Substitutions in a nanobody modelled against ribosomal protein bS18

The starting design was a 121-residue nanobody (VHH), placed against small ribosomal subunit protein bS18 with all three CDR loops in contact. All structures and binding changes described here were computed, and none was measured.

Target sequence: MAMKKFVKKRKKVNFFAKNKINYIDYKDVELLKKFISGNGQILPRRITGTSPKHQRQLAVAIKRARQMALLPYVID

Starting nanobody: QVQLQESGGGLVQAGGSLRLSCAASRSIPNLLLYNWYRQPPGMQRELVATIRSSGRTNYADSVKGRFTISRDRARNTVYLQMNSLKPEDTGVYYCNAVVSNGSPTSDDEYWGQGTQVTVSS

Predicted structure:
């Protein structure tokens, strides 16, 4: 007998849209870290809900933050 | 277990100034940003100003040039300086802190109880 269960709707929230962030600054280090996996790869849109526009900005900001030594390349 | 407490609201004449404060009960690790929102009488809550942990700010068009958000890290306090106040600025002002919880898909949010700002003509 199949039991019917309430399935809570999965929330897929674009963090940038939710907080009305229209520009992703490479200096926003804590924000950028949120979107980098443990192995240093930028998390894909399908996981984070990030829009294509914000994803492009995020990638640029992370690359620049690394070039400016604001995100660690060094083992802590 | 962060508590936010707003203060500095009150009654002021049009053209006047007020400074709102939002004190956090402790320093907030993993803070992403603070927001100030307001809710005018009978209307939906609206974003007024944002300050990111980097210091970058953003403002609603209706308050640009008149309002300034700032932060005192040592006092765990964020401020909203409101100059050239208009009757349209009347409402309950809320402080909001957005904090990373380690998930890329969610955040923790903290809200104050609000402080009333009334601008009379």
């Amino acid at each position: 007998m199949a039991m019917k269960k309430f399935v809570k709707k999965r929330k897929k929230v674009n963090f940038f849209a939710k907080n009305k962030i229209n520009y992703i600054d490479y200096k926003d280090v804590e924000l950028l870290k949120k979107f980098i996996s443990g192995n240093g790869q930028i998390l894909p849109r399908r996981i984070t809900g990030t829009s294509p526009k914000h994803q492009r900005q995020l990638a640029v900001a992370i690359k620049r933050a690394r070039q400016m030594a604001l995100l660690p390349y060094v083992i802590d | 277990q962060v508590q936010l407490q707003e203060s500095g609201g009150g009654l002021v004449q049009a053209g006047g100034s007020l400074r709102l404060s939002c004190a956090a009960s402790r320093s907030i690790p993993n803070l992403l940003l603070y927001n100030w929102y307001r809710q005018p009488p009978g209307m939906q809550r609206e974003l007024v100003a944002t300050i990111r942990s980097s210091g970058r700010t953003n403002y609603a068009d209706s308050v640009k040039g008149r309002f300034t958000i700032s932060r005192d890290r040592a006092r765990n306090t964020v401020y909203l300086q409101m100059n050239s106040l208009k009757p349209e600025d009347t409402g309950v002002y809320y402080c909001n802190a957005v904090v990373s919880n380690g998930s890329p898909t969610s955040d923790d949010e903290y809200w104050g109880q609000g402080t009333q700002v009334t601008v009379s003509s």

Numbering is sequential along each chain rather than by an antibody scheme. In the binder's CDR1, L32 lay against target F15 and E30, and L33 against target N19, while framework L47 met target K20. CDR2 faced a target loop, where binder R52 and R56 formed salt bridges with D28 and D25, respectively, and binder S54 hydrogen-bonded to D28. In CDR3, the backbone of S103 and S106 bonded to target K34, P104 rested on target L43, and E109 paired with target K18. Each variant was built on the current lead, initially this design, and compared with it.

Variant 1. N30I and S54Y left the modelled interaction about the same. Binder position 30 only grazed target E30, before and after. Y54 gave up the serine's hydrogen bond to target D28 and made one to target D25, which lost its salt bridge with binder R56. These changes may have offset one another, and the starting design remained the lead.

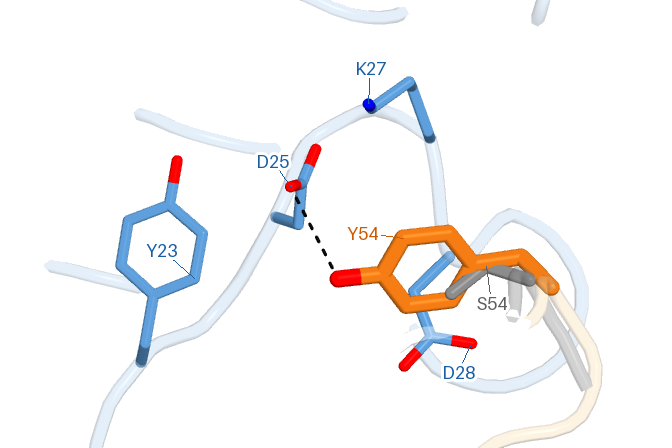
S54Y near target Y23, D25, K27 and D28, with the old side chain in gray, the new one in orange and target residues in blue. The close-ups each come from a single predicted structure, whose polar contacts are dashed; the discussion ignores those that don't recur across predictions.

Variant 2. With P104W and T105I, the modelled interaction became weaker. The tryptophan kept the contact with target L43 and also reached I47, while I105 lost the threonine's light touch on target I47 and T48. The contacts do not clearly explain the decline, although proline may have helped hold CDR3 in shape. Neither substitution was kept.

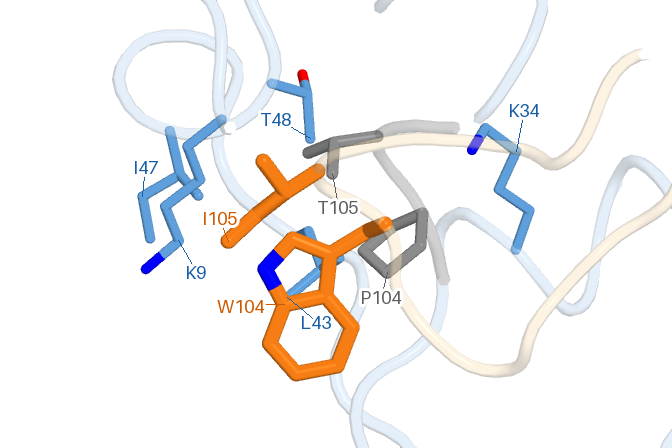
P104W and T105I with target K34, L43, I47 and T48.

Variant 3. V98K and D107P weakened the modelled interaction and were discarded. K98 brought a positive charge close to target K18, a likely source of repulsion. P107 lay against target F15, but binder P104 left target L43 and binder S106 lost its backbone bond to target K34, suggesting that the loop had been disturbed.

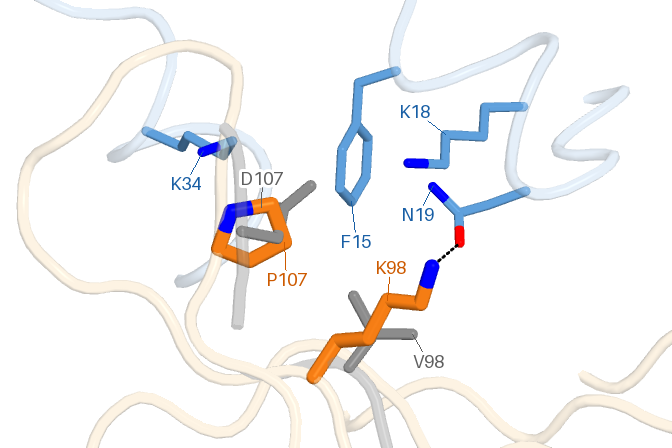
V98K and D107P with target F15, K18, N19 and K34.

Variant 4. L32N with S103T made the modelled interaction far weaker, and the variant was dropped. It could not be placed reliably on the target. Binder L32 had covered the ring of target F15, a job poorly suited to a polar asparagine. S103 had bonded through its backbone, which threonine could in principle also do, so the leucine was the likelier loss.

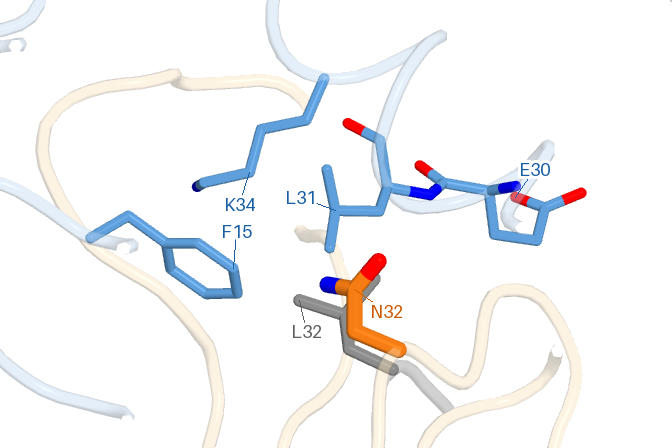
L32N with target F15, E30, L31 and K34.

Variant 5. After L33D and R56Y, the modelled interaction was much weaker, and the lead stood. No dependable binding arrangement emerged. The pair put a charge where binder L33 had sat against target N19 and removed the arginine that paired with target D25. Either change could have been responsible.

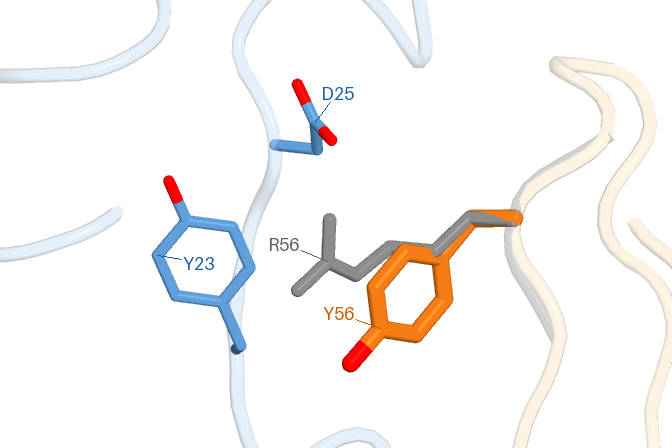
R56Y, laid onto the earlier design's pose, with target Y23 and D25.

Variant 6. L32Q and L33V also weakened the modelled interaction sharply and were not kept. The binder's position on the target was again uncertain. Both leucines, which had met target F15, E30 and N19, were gone, one replaced by a polar residue and the other by a shorter one. As in variant 4, this was consistent with a need for nonpolar surface beside F15.

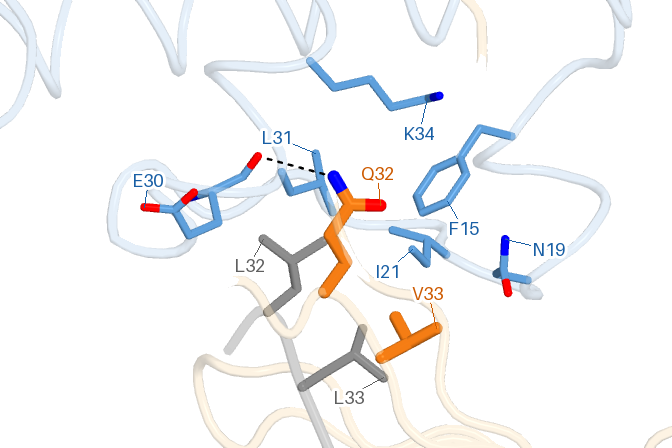
L32Q and L33V with target F15, N19, E30, L31 and K34.

Variant 7. T105Y and D107F produced no appreciable change in the modelled interaction. Y105 hydrogen-bonded to the target backbone at V13, K34 and T48 and leaned on F35 and T48, while F107 settled against target F15, K34 and F35. However, binder L32 lost target F15, and binder S54 drew away from target K27 and D28. The aromatics seem to have redistributed contact without improving it, and the lead was unchanged.

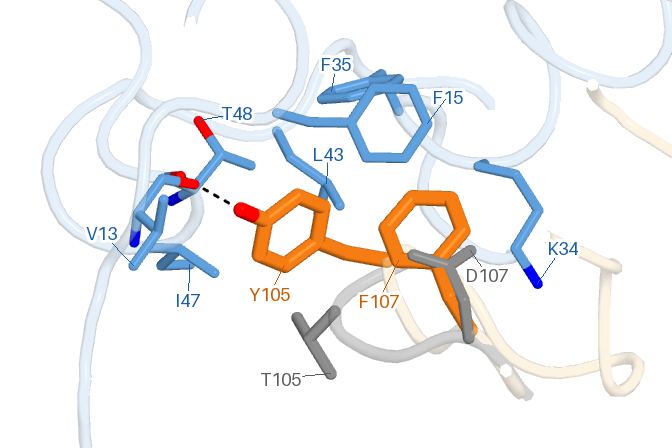
T105Y and D107F, with the old binder laid onto the new pose, near target V13, F15, K34, F35 and T48.

Variant 8. The modelled interaction weakened with L33V and D107I, and both were set aside. Binder V33 touched target F15 in place of N19, and I107 lay along target K34 with no charge to offer it. Contacts were gained elsewhere, so the cause was unclear. That V33 allowed a defined pose here pointed toward L32Q as the larger problem in variant 6.

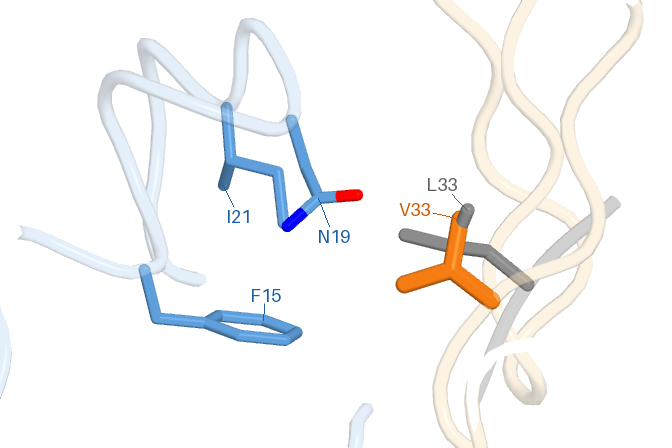
L33V with target F15, N19 and I21.

Variant 9. L31H and V98L gave a weaker modelled interaction and were not carried forward. Binder H31, like the leucine before it, hardly reached target E30. The larger L98 pressed against target F15, and the pose shifted, with binder S53 and S54 making new hydrogen bonds to target D28. Extra bulk at 98 may have displaced the binder, though its effect was not isolated.

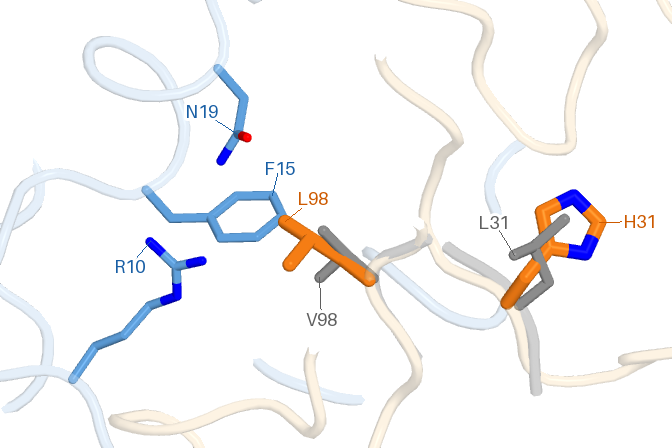
V98L and L31H, with the old binder laid onto the new pose, near target R10, F15 and N19.

Variant 10. S53E and S100N made the modelled interaction stronger, and this variant became the current lead. Binder S100 had had no consistent partner, whereas the longer N100 hydrogen-bonded to target E30 and lay against E30 and K34. A neutral amide plausibly suits a site flanked by opposite charges. E53 only brushed target D28, but neighbouring binder S54 gained a backbone bond to it, so either substitution may have contributed.

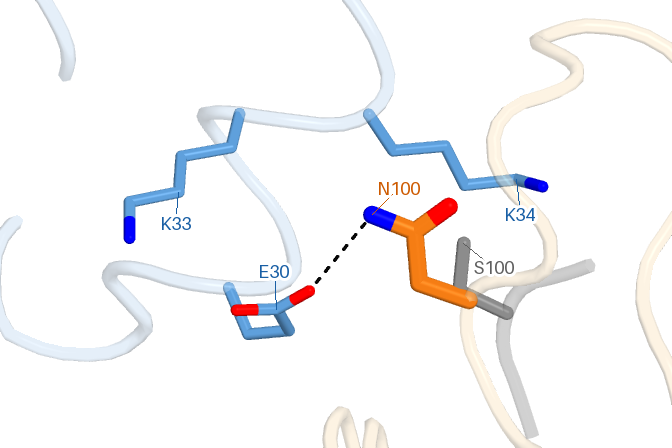
S100N with target E30, K33 and K34.

Variant 11. L33N together with the reversion N100S left the modelled interaction far weaker, and the lead was retained. Binder N33 hydrogen-bonded to target N19 but lost the leucine's contact with F15, and S100 no longer reached target E30 or K34. The drop exceeded the gain in variant 10, suggesting that a hydrogen bond was a poor substitute for the leucine's nonpolar surface.

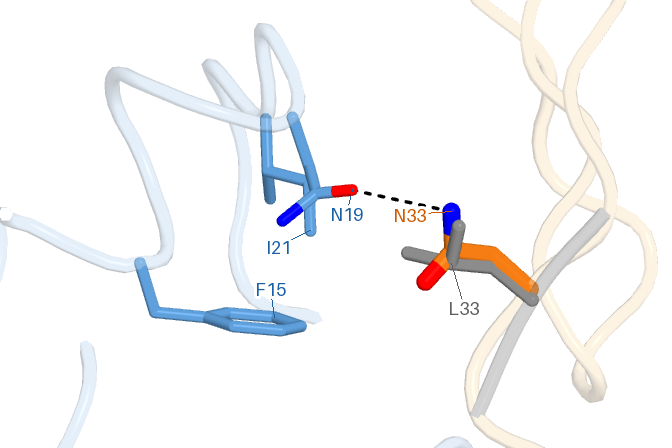
L33N with target F15, N19 and I21.

Variant 12. With N30Y and S103N, the modelled interaction held roughly steady, and neither was adopted. Binder Y30 rested against target E30 as the asparagine had, and N103 preserved the backbone bond to target K34. Such a bond needs no particular side chain, which may explain the tolerance at 103.

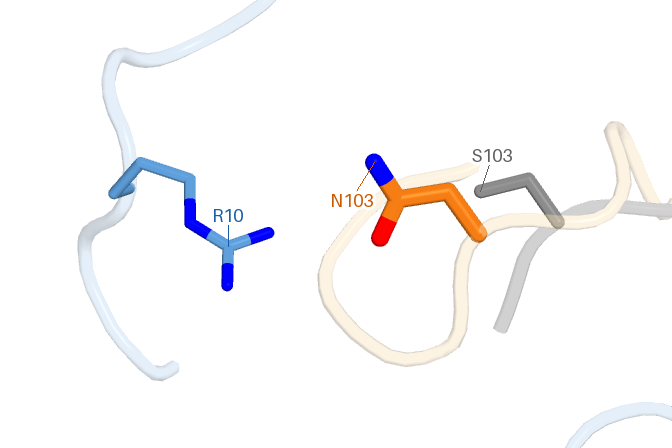
S103N with target R10.

Variant 13. N30D and T50R made the modelled interaction much weaker, and the pair was rejected. No trustworthy pose remained. Binder T50 had sat just within reach of target N19, and a long, positive arginine there may have crowded the interface near target K18 and K20. D30 would also have faced the like charge of target E30, and this variant alone could not separate the two effects.

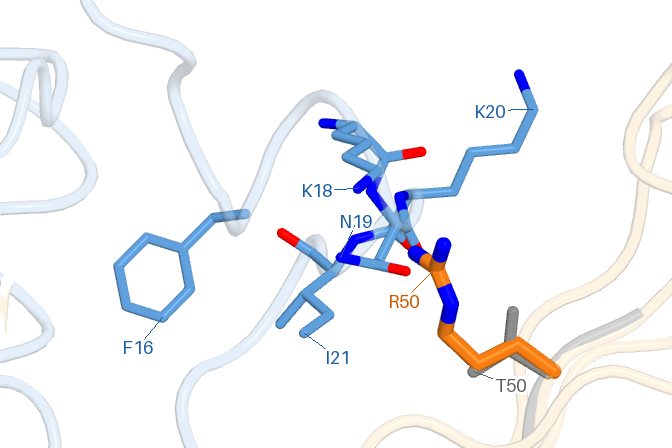
T50R, laid onto the earlier design's pose, with target F16, K18, N19, K20 and I21.

Variant 14. S54N and D107S weakened the modelled interaction, leaving the lead in place. Binder N54 hydrogen-bonded to target D25 instead of D28, and binder R52 lost its salt bridge with D28. S107 bonded to target K34 but gave up the aspartate's pairing in the lead with target K18. Neutral hydrogen bonds apparently did not compensate for the lost charge pairs.

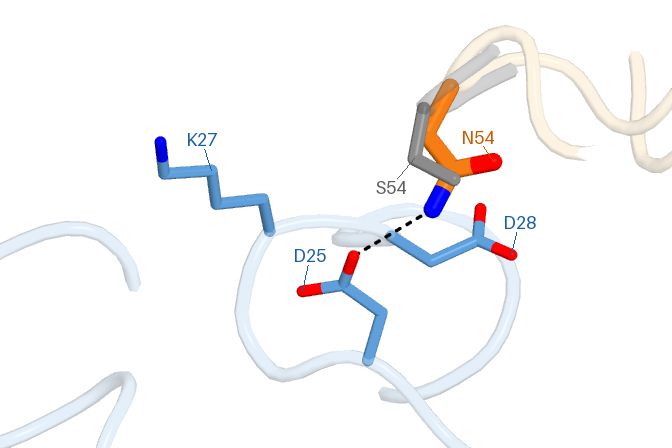
S54N with target D25, K27 and D28.

Variant 15. The modelled interaction grew stronger with N30D and N35S, and both entered the current lead. Binder D30 stayed against target E30 despite their like charges, the shorter S35 lost the asparagine's hydrogen bond to target N19, and binder T105 gained contact with target I47. These contacts do not readily account for the gain. Since D30 was tolerated here, T50R was probably the main liability in variant 13.

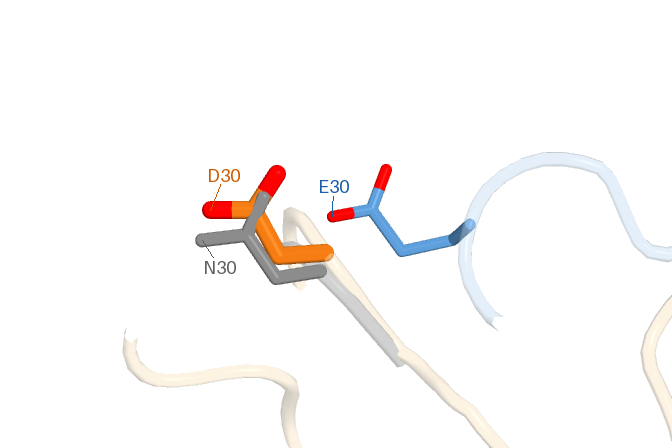
N30D with target E30.

Variant 16. S54Y and S106Y yielded a weaker modelled interaction and were not retained. Binder Y54 lay across target D25, K27 and D28 without the serine's hydrogen bonds to D28, and binder E53 also lost its backbone bond to that residue. Y106 no longer bonded to target K34. S54Y had been part of a neutral pair in variant 1, so the cost may have come from S106Y or from the changed surroundings in this lead.

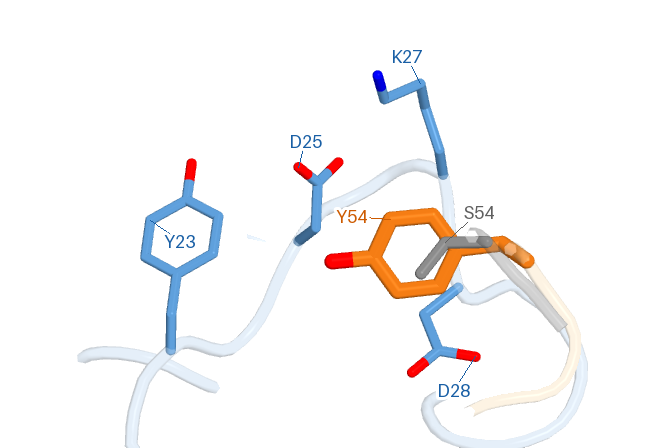
S54Y, with the old binder laid onto the new pose, near target Y23, D25, K27 and D28.

Variant 17. L33T and Y59D greatly weakened the modelled interaction, and both were discarded. Binder T33 only skimmed target N19 and I21, where the leucine had fitted against F15 and N19. D59 lost the tyrosine's marginal contact with target K20, and CDR2 loosened around target K20 and D25. Every replacement of L33 had now accompanied a decline, although always with a second substitution.

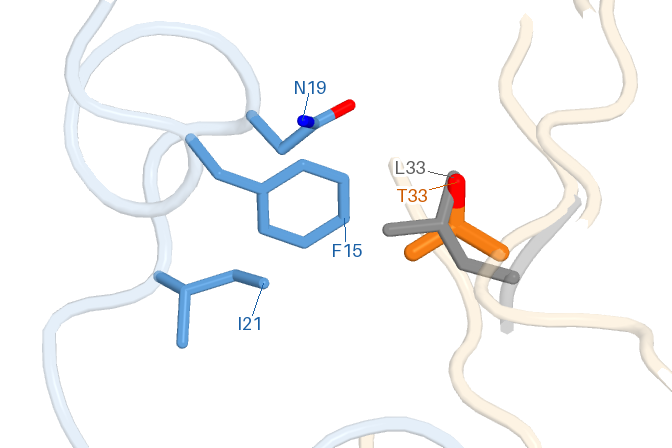
L33T with target F15, N19 and I21.

Variant 18. V98A and D107E strengthened the modelled interaction and were carried into the current lead. Binder D107 had paired with target K34, and the longer glutamate reached both K18 and K34 while staying against F15. Binder E109 lost its own bridge to K18. A98 made no lasting target contact, and its small size may have left room near F15, so the gain could not be assigned to E107 alone.

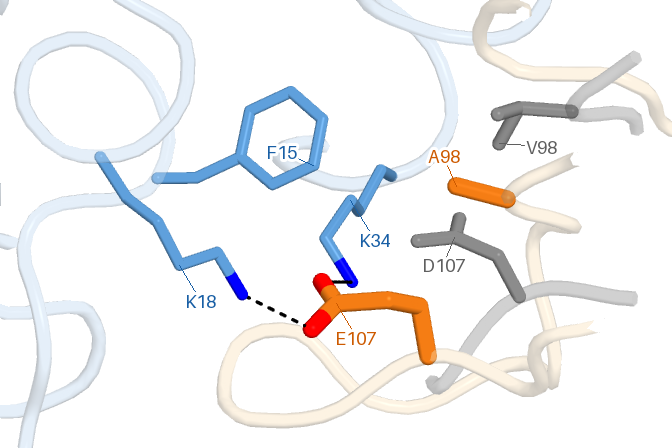
D107E and V98A with target F15, K18 and K34.

Variant 19. With R56S and N100D, the modelled interaction became weaker, and the lead was kept. Binder S56 hydrogen-bonded to target D25 but lost the arginine's salt bridge and its contact with target Y23. D100 gained a salt bridge with target K34, but replaced the hydrogen bond to target E30 with a close approach of like charges. Both exchanges plausibly carried a cost.

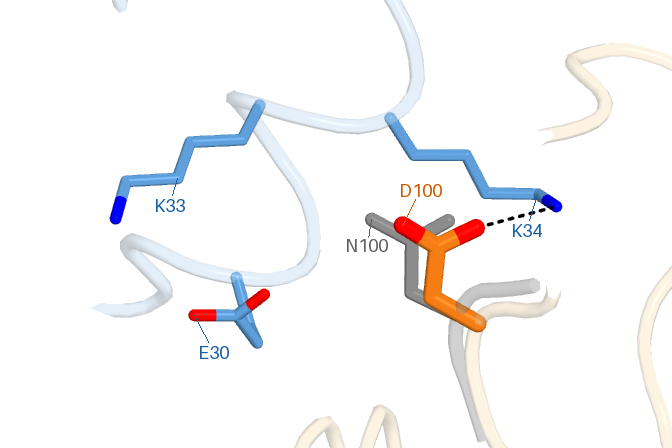
N100D with target E30, K33 and K34.

The best design overall was variant 18, carrying N30D, N35S, S53E, V98A, S100N and D107E. Its modelled interaction was far stronger than that of the starting design, and its interface was predicted with confidence.

Final nanobody: QVQLQESGGGLVQAGGSLRLSCAASRSIPDLLLYSWYRQPPGMQRELVATIRESGRTNYADSVKGRFTISRDRARNTVYLQMNSLKPEDTGVYYCNAAVNNGSPTSEDEYWGQGTQVTVSS

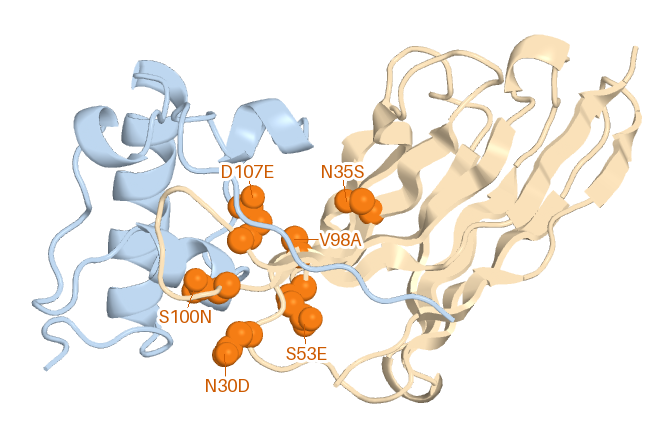
The final complex, with the target in pale blue, the binder in pale orange and side chains that differ from the start as orange spheres.

Because substitutions came in pairs, preferences at single positions are inferences. The predictions favor leucines at binder positions 32 and 33, covering target F15 and its neighbours. Along the acidic target loop, they favor binder R52 and R56 opposite D28 and D25, with a small hydrogen-bonding serine at 54. In CDR3, they favor a neutral amide at 100 between target E30 and K34, a glutamate at 107 spanning target K18 and K34, and a small residue at 98. The loop shape that sets binder P104 on target L43 and presents the backbone of 103 and 106 to target K34 also appears worth preserving.

The predictions disfavor polar or shorter replacements for the two leucines, a long basic residue at binder position 50 or 98, and an acid at 100. Binder position 30 accepted varied side chains, but large hydrophobic residues added to CDR2 or CDR3 brought no predicted gain, even when they made new contacts. Overall, the modelled site favors a compact nonpolar patch over F15, bordered by polar side chains matched in charge and reach to the target residues around it.